Side-chain substitutions in a minibinder against an Actinomycetota thioesterase family protein

The binder covered an exposed β-strand of its target, a thioesterase family protein from Actinomycetota, along with parts of the neighbouring strands, loops and a helix. All structures and effects on binding described here were computed, so they are plausible estimates and not measurements.

Target sequence: MGPQPFSHDIRVRYQEVDMQRVVFNAHYMAYCDETMAAWVGDAFGWDGTDDEVDWMLVRVEMDWHGSATYGDTLTFEAGVEHWGSSSFRVLFAGSVGDRPVLTARITYVCVEPGTTTKMAVPDLLRATLATVP

Starting binder, 66 residues: GIKFKYKMDGDTAKFAIKFDDFSIPIILKFDKNGNLKSMIMTIFPDDLDYSDDLGGISVDDVFNFD

Predicted structure:
Amino acid sequence: MGPQPFSHDIRVRYQEVDMQRVVFNAHYMAYCDETMAAWVGDAFGWDGTDDEVDWMLVRVEMDWHGSATYGDTLTFEAGVEHWGSSSFRVLFAGSVGDRPVLTARITYVCVEPGTTTKMAVPDLLRATLATVP
Amino acid sequence: GIKFKYKMDGDTAKFAIKFDDFSIPIILKFDKNGNLKSMIMTIFPDDLDYSDDLGGISVDDVFNFD
Repeated sequence: MGPQPFSHDIRVRYQEVDMQRVVFNAHYMAYCDETMAAWVGDAFGWDGTDDEVDWMLVRVEMDWHGSATYGDTLTFEAGVEHWGSSSFRVLFAGSVGDRPVLTARITYVCVEPGTTTKMAVPDLLRATLATVP
Repeated sequence: GIKFKYKMDGDTAKFAIKFDDFSIPIILKFDKNGNLKSMIMTIFPDDLDYSDDLGGISVDDVFNFD
């Protein structure tokens, strides 16, 4: 896997680790969401209230390769792995330094803003969110 | 209401949470030490069709409520 188009750092907080001093697996969902929000904010200024684009998360696949602990910085890389007609799948890779921790694939479906009605992927997303190499 | 189903098959746990208007199948795989190694979670709103990227997992595979 070559380097991905976007990178975002997340500092692991004390409250996110369990009694064995590792991040409880469910928190990685929030880390991916934060990375996605940061990416779309960087790419086209999305702040969660834009009326032109909207999407719903419909599938998450996570594979853990290691763990992280309090004080680690998780670096998440992101890129679009596949563009569908109304959907797209983002590949996330999380690591602490060079040590891989997580690979995640999240599928989003584009919807008419404020609804659950499926629509074609807007040109804005295709033009601004880069594909993995 | 809310229904919850659970199945174990070796190192694989399958969970099914069903709400009135959508469902969440979850598949977990564990290593030999009991550590979680993978998760697949799929959300199926009743009024969406996004099957072109679901990759081999369907509501019927997870939510078989016999």

The binder's fourth strand paired with the target strand, with backbone hydrogen bonds joining binder K37, M39, M41 and I43 to target W64, M62, V60 and V58, respectively. The following binder loop reached target V58, R59, V109 and K118. Each mutant was made from the best binder so far, the incumbent, and all substitutions refer to binder positions.

The first mutant was I40W+L48M+D49A. I40 had rested against target E61, L48 had touched target K118, and the backbone of D49 had hydrogen-bonded to that lysine. The mutant was predicted to bind more weakly. W40 added target R59 and M48 shifted to target V109, but the bond to K118 disappeared and binder Y50 and L54 lost their contacts, suggesting that the loop had been displaced.

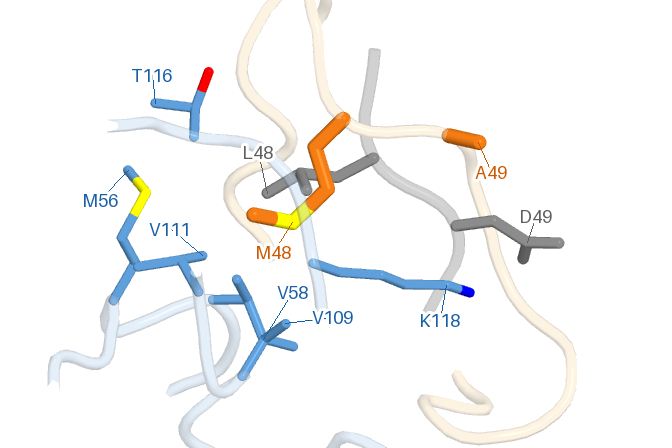
L48M and D49A near target V109 and K118, with old side chains in gray, new ones in orange and target residues in blue. The close-ups each come from a single predicted structure, whose polar contacts are dashed; only those that persist from model to model count as bonds in the text.

In F4I+P25V+L48M, only L48 had made a steady contact, with target K118. This mutant scored above the starting design and became the incumbent. M48 lay along target T116, T117 and K118, while I4 and V25 stayed off the interface. Flexible methionine may have suited that target loop, but it had also appeared in the weaker first mutant and could not be credited alone.

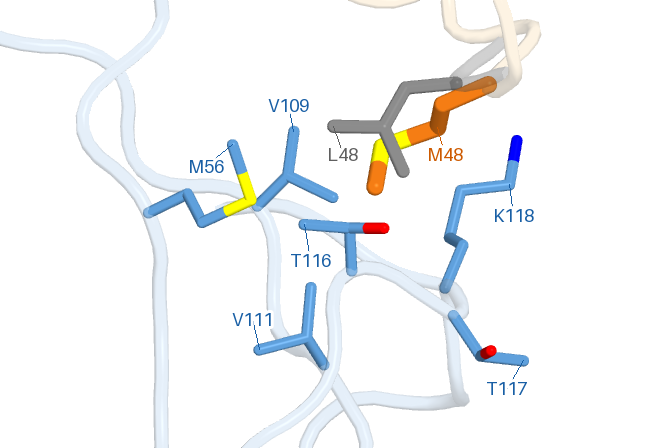
L48M beside target T116, T117 and K118.

K37R+D47S replaced a lysine paired through its backbone with target W64 and an aspartate hydrogen-bonded to target T116. Predicted binding was about the same, and the incumbent stayed. R37 preserved the pairing, which does not involve the side chain. S47 only grazed T116, so that hydrogen bond probably contributed little.

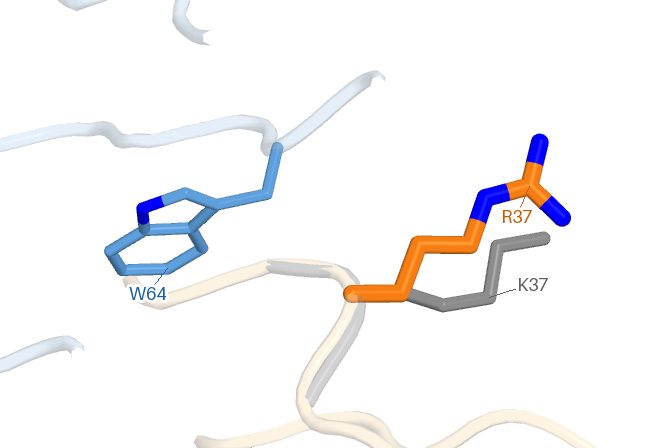
K37R beside target W64.

I40V+M41D altered the middle of the strand, where I40 had touched target E61 and M41 had lain against target V60. The modelled interaction got weaker. V40 retained its contact, whereas D41 kept only the backbone bond, and binder D47 let go of target T116. Exchanging nonpolar packing for a charge beside a valine was the likely cost.

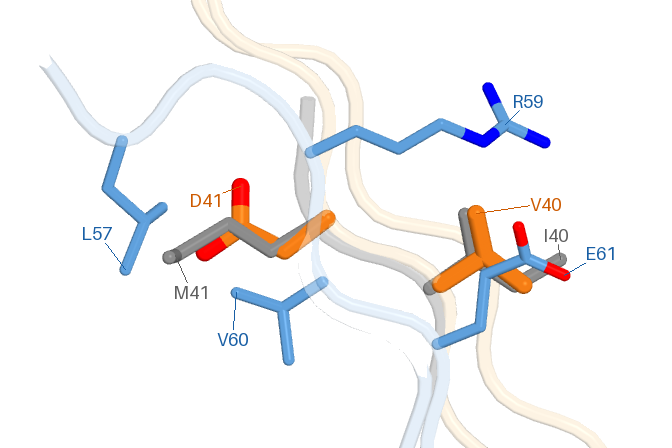
M41D and I40V with target R59, V60 and E61.

Next came K37Q+I43E+L54F. K37 had paired with target W64, I43 had covered target L57 and V58, and L54 had met target V58 and R59. The mutant scored below the incumbent. Q37 and F54 kept the same partners, while E43 held V58 but lost L57. Glutamate plausibly suited this hydrophobic patch poorly, although the bulk of F54 may also have mattered.

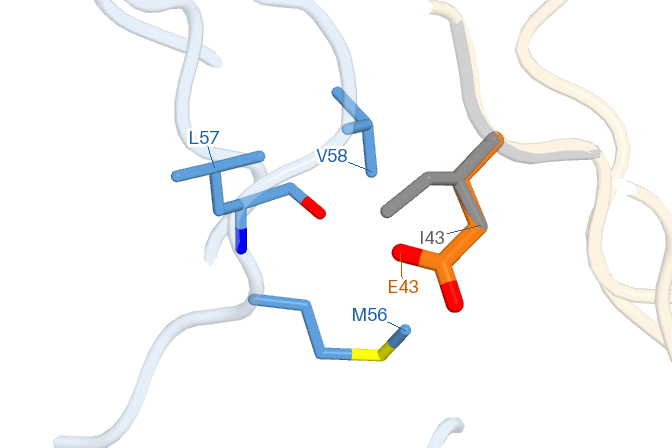
I43E near target M56, L57 and V58.

K37L+M39K+I43M changed the partner of target W64, the methionine lying across target V60, M62 and W64, and the isoleucine on target L57 and V58. It was predicted to bind worse. The backbone bonds survived, but K39 packed only against W64, and M43 traded L57 for target M56. A charged side chain at 39 probably covered the nonpolar surface less well.

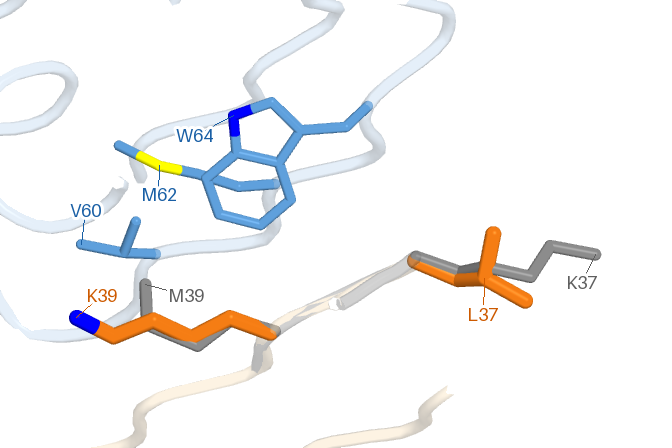
M39K and K37L with target V60, M62 and W64.

In M39W+P45M+D53N, M39 had spanned the same patch, P45 had brushed target M56, and D53 had hydrogen-bonded to target S87. Predicted binding weakened. W39 reached target M29 but left V60, M45 settled against M56, and N53 bonded to target H82, S87 and R89, while binder D47 lost its bond to target T116. The added contacts apparently did not repay a poorer fit at 39 or the lost charge at 53.

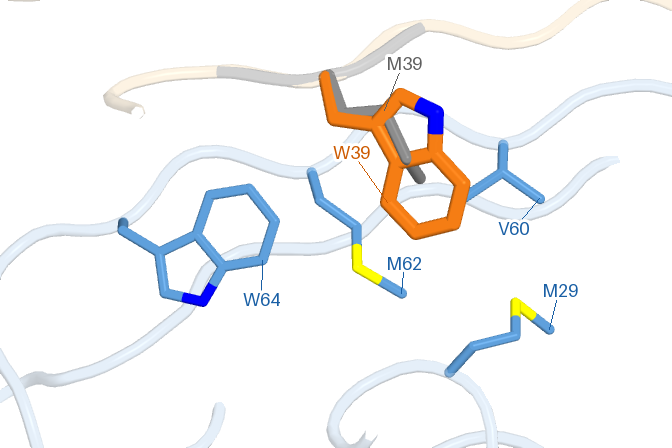
M39W among target M29, V60, M62 and W64.

Y50L+D66N replaced a tyrosine resting on target V58 and V109 and a terminal aspartate with no steady contact. The mutant was predicted to bind more tightly and became the incumbent. L50 touched the same valines, N66 remained free, and the bond from binder D47 to target T116 lapsed. Leucine may have fitted the valines better, but the contacts alone did not explain the gain.

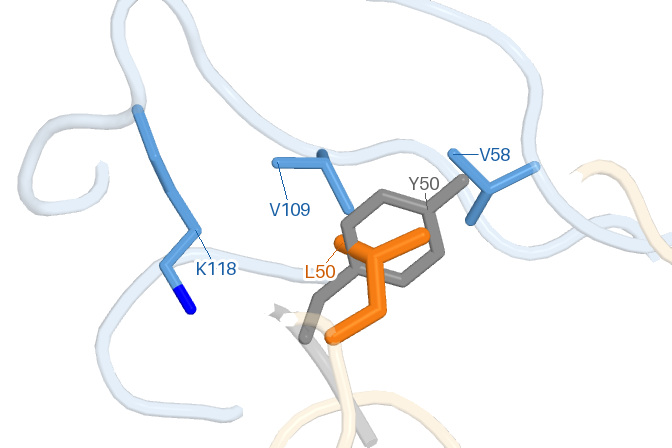
Y50L with target V58, V109 and K118.

K37D+M39Y+T42D involved the backbone partner of target W64, the methionine on target V60, M62 and W64, and a threonine hydrogen-bonded to target R59. It scored below the incumbent. D37 and Y39 kept their partners and D42 formed a salt bridge with R59. Binder L54 gained target T107, while L50 lost target V109. A rigid ring at 39 may have shifted the fit, though the cause was unclear.

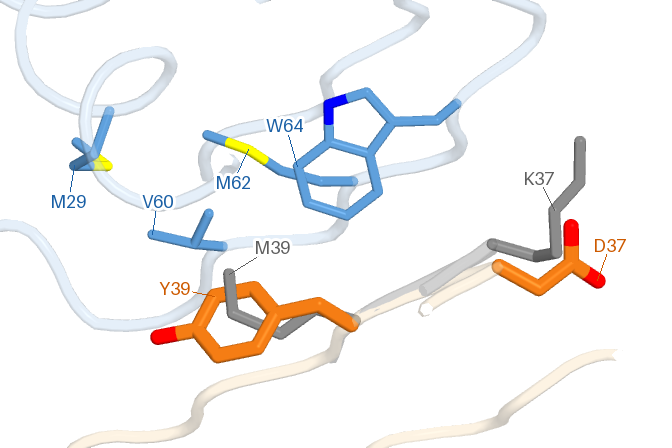
M39Y and K37D near target V60, M62 and W64.

Before K37F+T42Q+D47Y, K37 had bonded to target W64 and T42 to target R59, while D47 had no steady partner. The modelled interaction was essentially unchanged, and the mutant was not kept. F37 and Q42 maintained those bonds, and Y47 lay against target M56 and T116. With small gains and losses elsewhere, these positions appeared tolerant of the larger side chains.

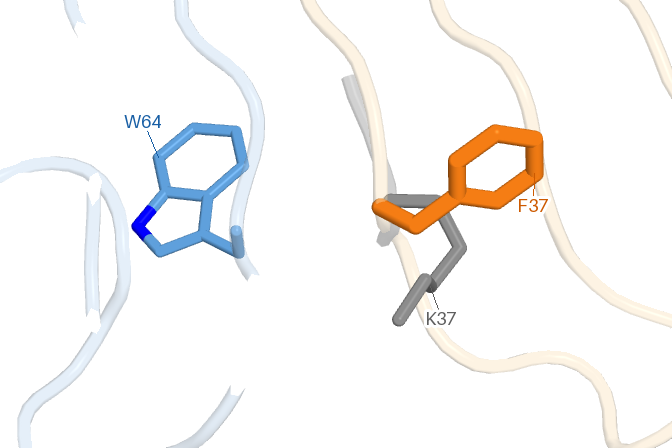
K37F beside target W64.

D53K+I57A removed an aspartate that had hydrogen-bonded to target S87, touched target V109 and formed a salt bridge with target K118, plus an isoleucine that had skimmed target R59. The mutant was predicted to bind worse. K53 merely leaned on S87, and A57 made no steady contact. Losing the polar interactions through charge reversal was the likeliest explanation.

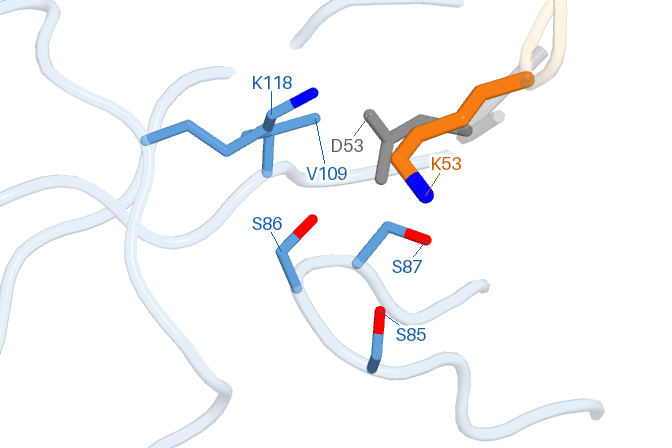
D53K with target S87, V109 and K118.

In L36V+I40Q+L50Q, L36 had contacted target N25 and W64, I40 target E61, and L50 target V58 and V109. The modelled interaction became weaker. V36 no longer reached N25, Q40 switched to a hydrogen bond with target R59, and Q50 lost V109. Reduced packing at both ends of the interface probably outweighed the new bond.

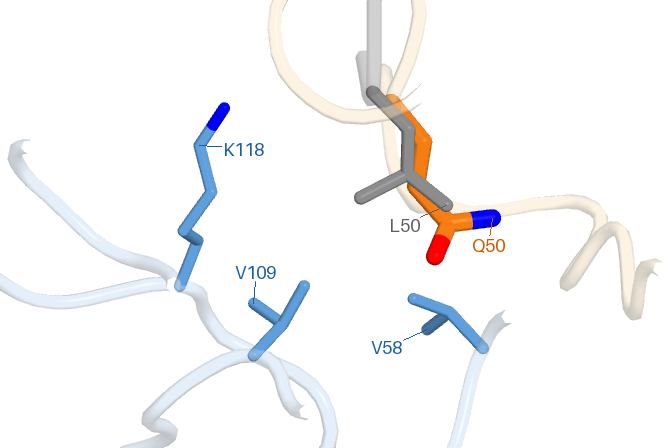
L50Q near target V58, V109 and K118.

K37V+L50D+L54Q changed the partner of target W64 and two loop leucines, L50 on target V58 and V109 and L54 on target R59. It scored far below the incumbent. V37 stayed paired, but D50 left the surface, Q54 only grazed V58, and binder M48 lost target T116 and K118. Making both leucines polar seemed to release the loop from its hydrophobic footing.

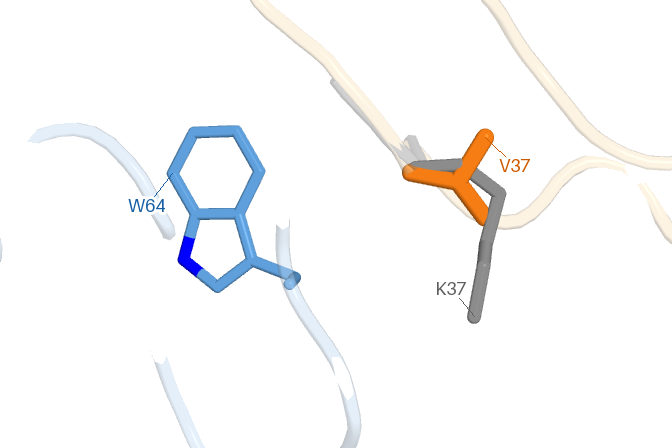
K37V beside target W64.

For T42I+I43R+L50F, the earlier contacts were T42 with target R59, I43 with target V58, and L50 with target V58 and V109. Predicted binding was much weaker. I42 touched R59 without a hydrogen bond, R43 kept only its backbone bond, and binder M39 lost target V60. F50 held both valines and added target K118, so the damage more likely arose in the strand.

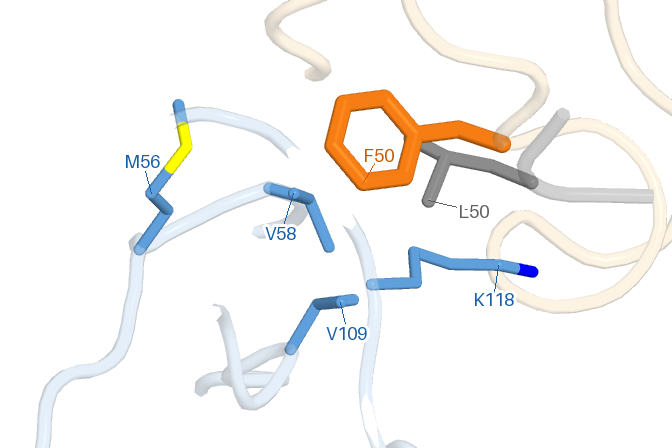
L50F with target M56, V58, V109 and K118.

M48R+L54A+I57L replaced the methionine on target T116 and K118, the leucine on target R59, and the isoleucine at the edge of that arginine. The mutant was predicted to bind far worse. R48 and L57 found no steady partner, A54 touched target V58 instead of R59, and binder L50 lost V58. Sizeable nonpolar side chains at 48 and 54 probably helped to seat the loop.

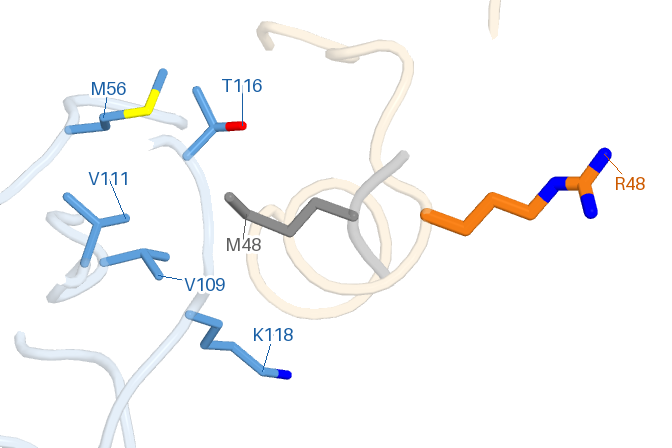
M48R near target T116 and K118.

Of the residues changed in Y6A+I40T+D47G, only I40 had steadily touched the target, at E61. The mutant scored about level with the incumbent, which was retained. T40 moved to target R59, and A6 and G47 made no steady contact. Binder M48 lost target K118 and binder L50 lost target V109, and the contacts did not reveal why this was tolerated.

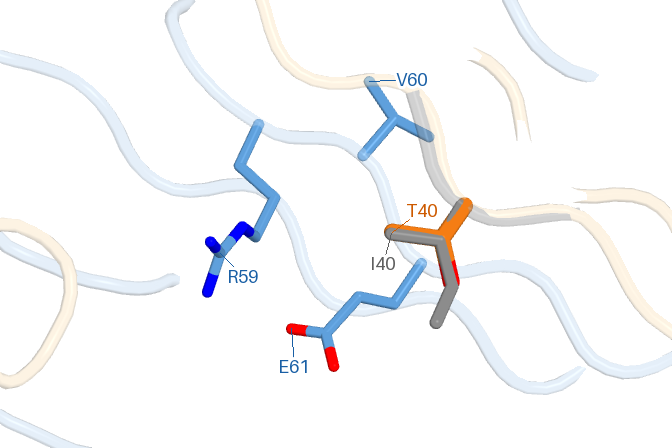
I40T with target R59, V60 and E61.

D52E+I57D+D61S changed two aspartates without steady target contacts and the isoleucine that had brushed target R59. The modelled interaction got stronger, and this mutant became the incumbent. D57 formed a salt bridge with R59, binder M48 gained target M56, and E52 and S61 stayed off the interface. The new charge pair was the most plausible cause, although it was not tested alone.

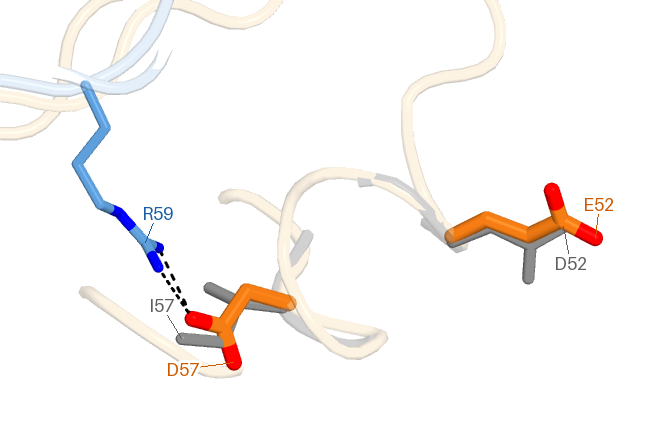
I57D and D52E with target R59.

D53R+D57F replaced the aspartates that had formed salt bridges with target K118 and R59, respectively. The mutant was predicted to bind much more weakly. R53 still touched target V109 but lost target S87 and brought a positive charge close to K118, while F57 scarcely reached R59. This was consistent with a preference for acidic partners at these basic residues.

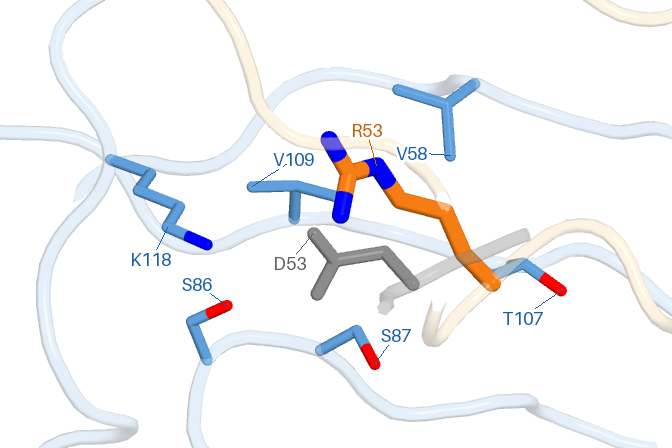
D53R among target S87, V109 and K118.

K14R+N33D altered two residues that had no steady contact with the target. Predicted binding stayed about the same, and the incumbent was kept. Neither new side chain engaged the target, which probably explained the lack of effect.

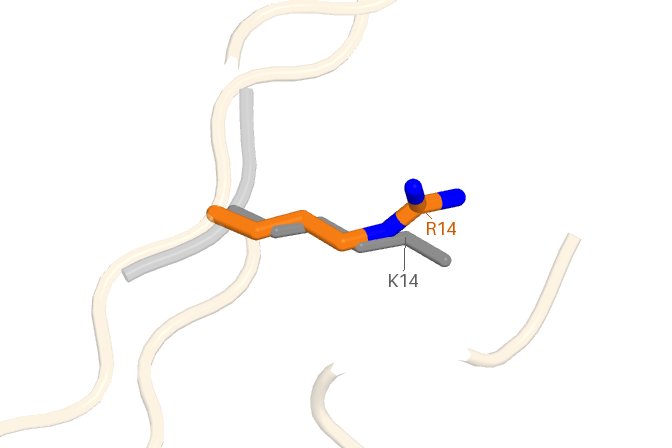
K14R, with no target residue close enough to be drawn.

The best design carried F4I+P25V+L48M+Y50L+D52E+I57D+D61S+D66N. It was predicted to bind far better than the starting design, and its interface was modelled with confidence.

Final binder: GIKIKYKMDGDTAKFAIKFDDFSIVIILKFDKNGNLKSMIMTIFPDDMDLSEDLGGDSVDSVFNFN

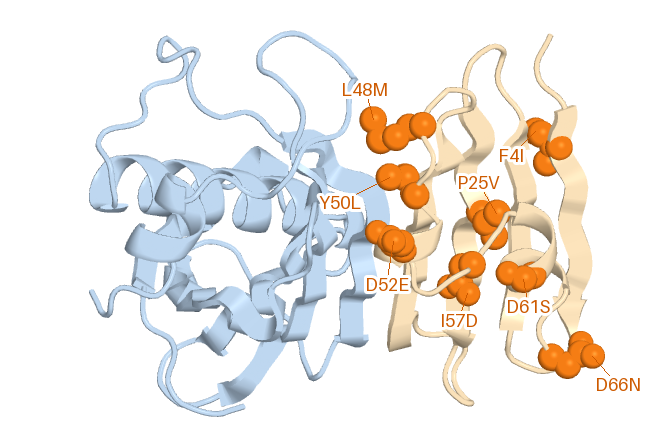
The final complex, with the target in pale blue, the binder in pale orange and side chains that differ from the start as orange spheres.

Because substitutions were always made in groups, the preferences of single positions remained inferences. The predictions favored a binder strand paired with target V58 to W64, presenting methionine at 39 and 41 and isoleucine at 43 to the nonpolar side chains there, with binder L36 covering target N25 and W64. In the binder loop, they favored methionine at 48 against target M56, T116 and K118, leucine at 50 on target V58 and V109, and leucine at 54 along target R59. Around this packing, they favored aspartate at 53 for target S87 and K118, aspartate at 57 for target R59, and a neutral hydrogen-bonding residue at 42. Binder positions 37 and 47 accepted varied side chains, and 40 accepted threonine.

The predictions argued against charges at binder positions 39, 41, 43 and 48, aromatic rings at 39, polar replacements for the loop leucines, and positive charge at 53. Extra contacts did not by themselves improve predicted binding, which was best when the hydrophobic surface stayed covered and target R59 and K118 each had an acidic partner in the binder loop.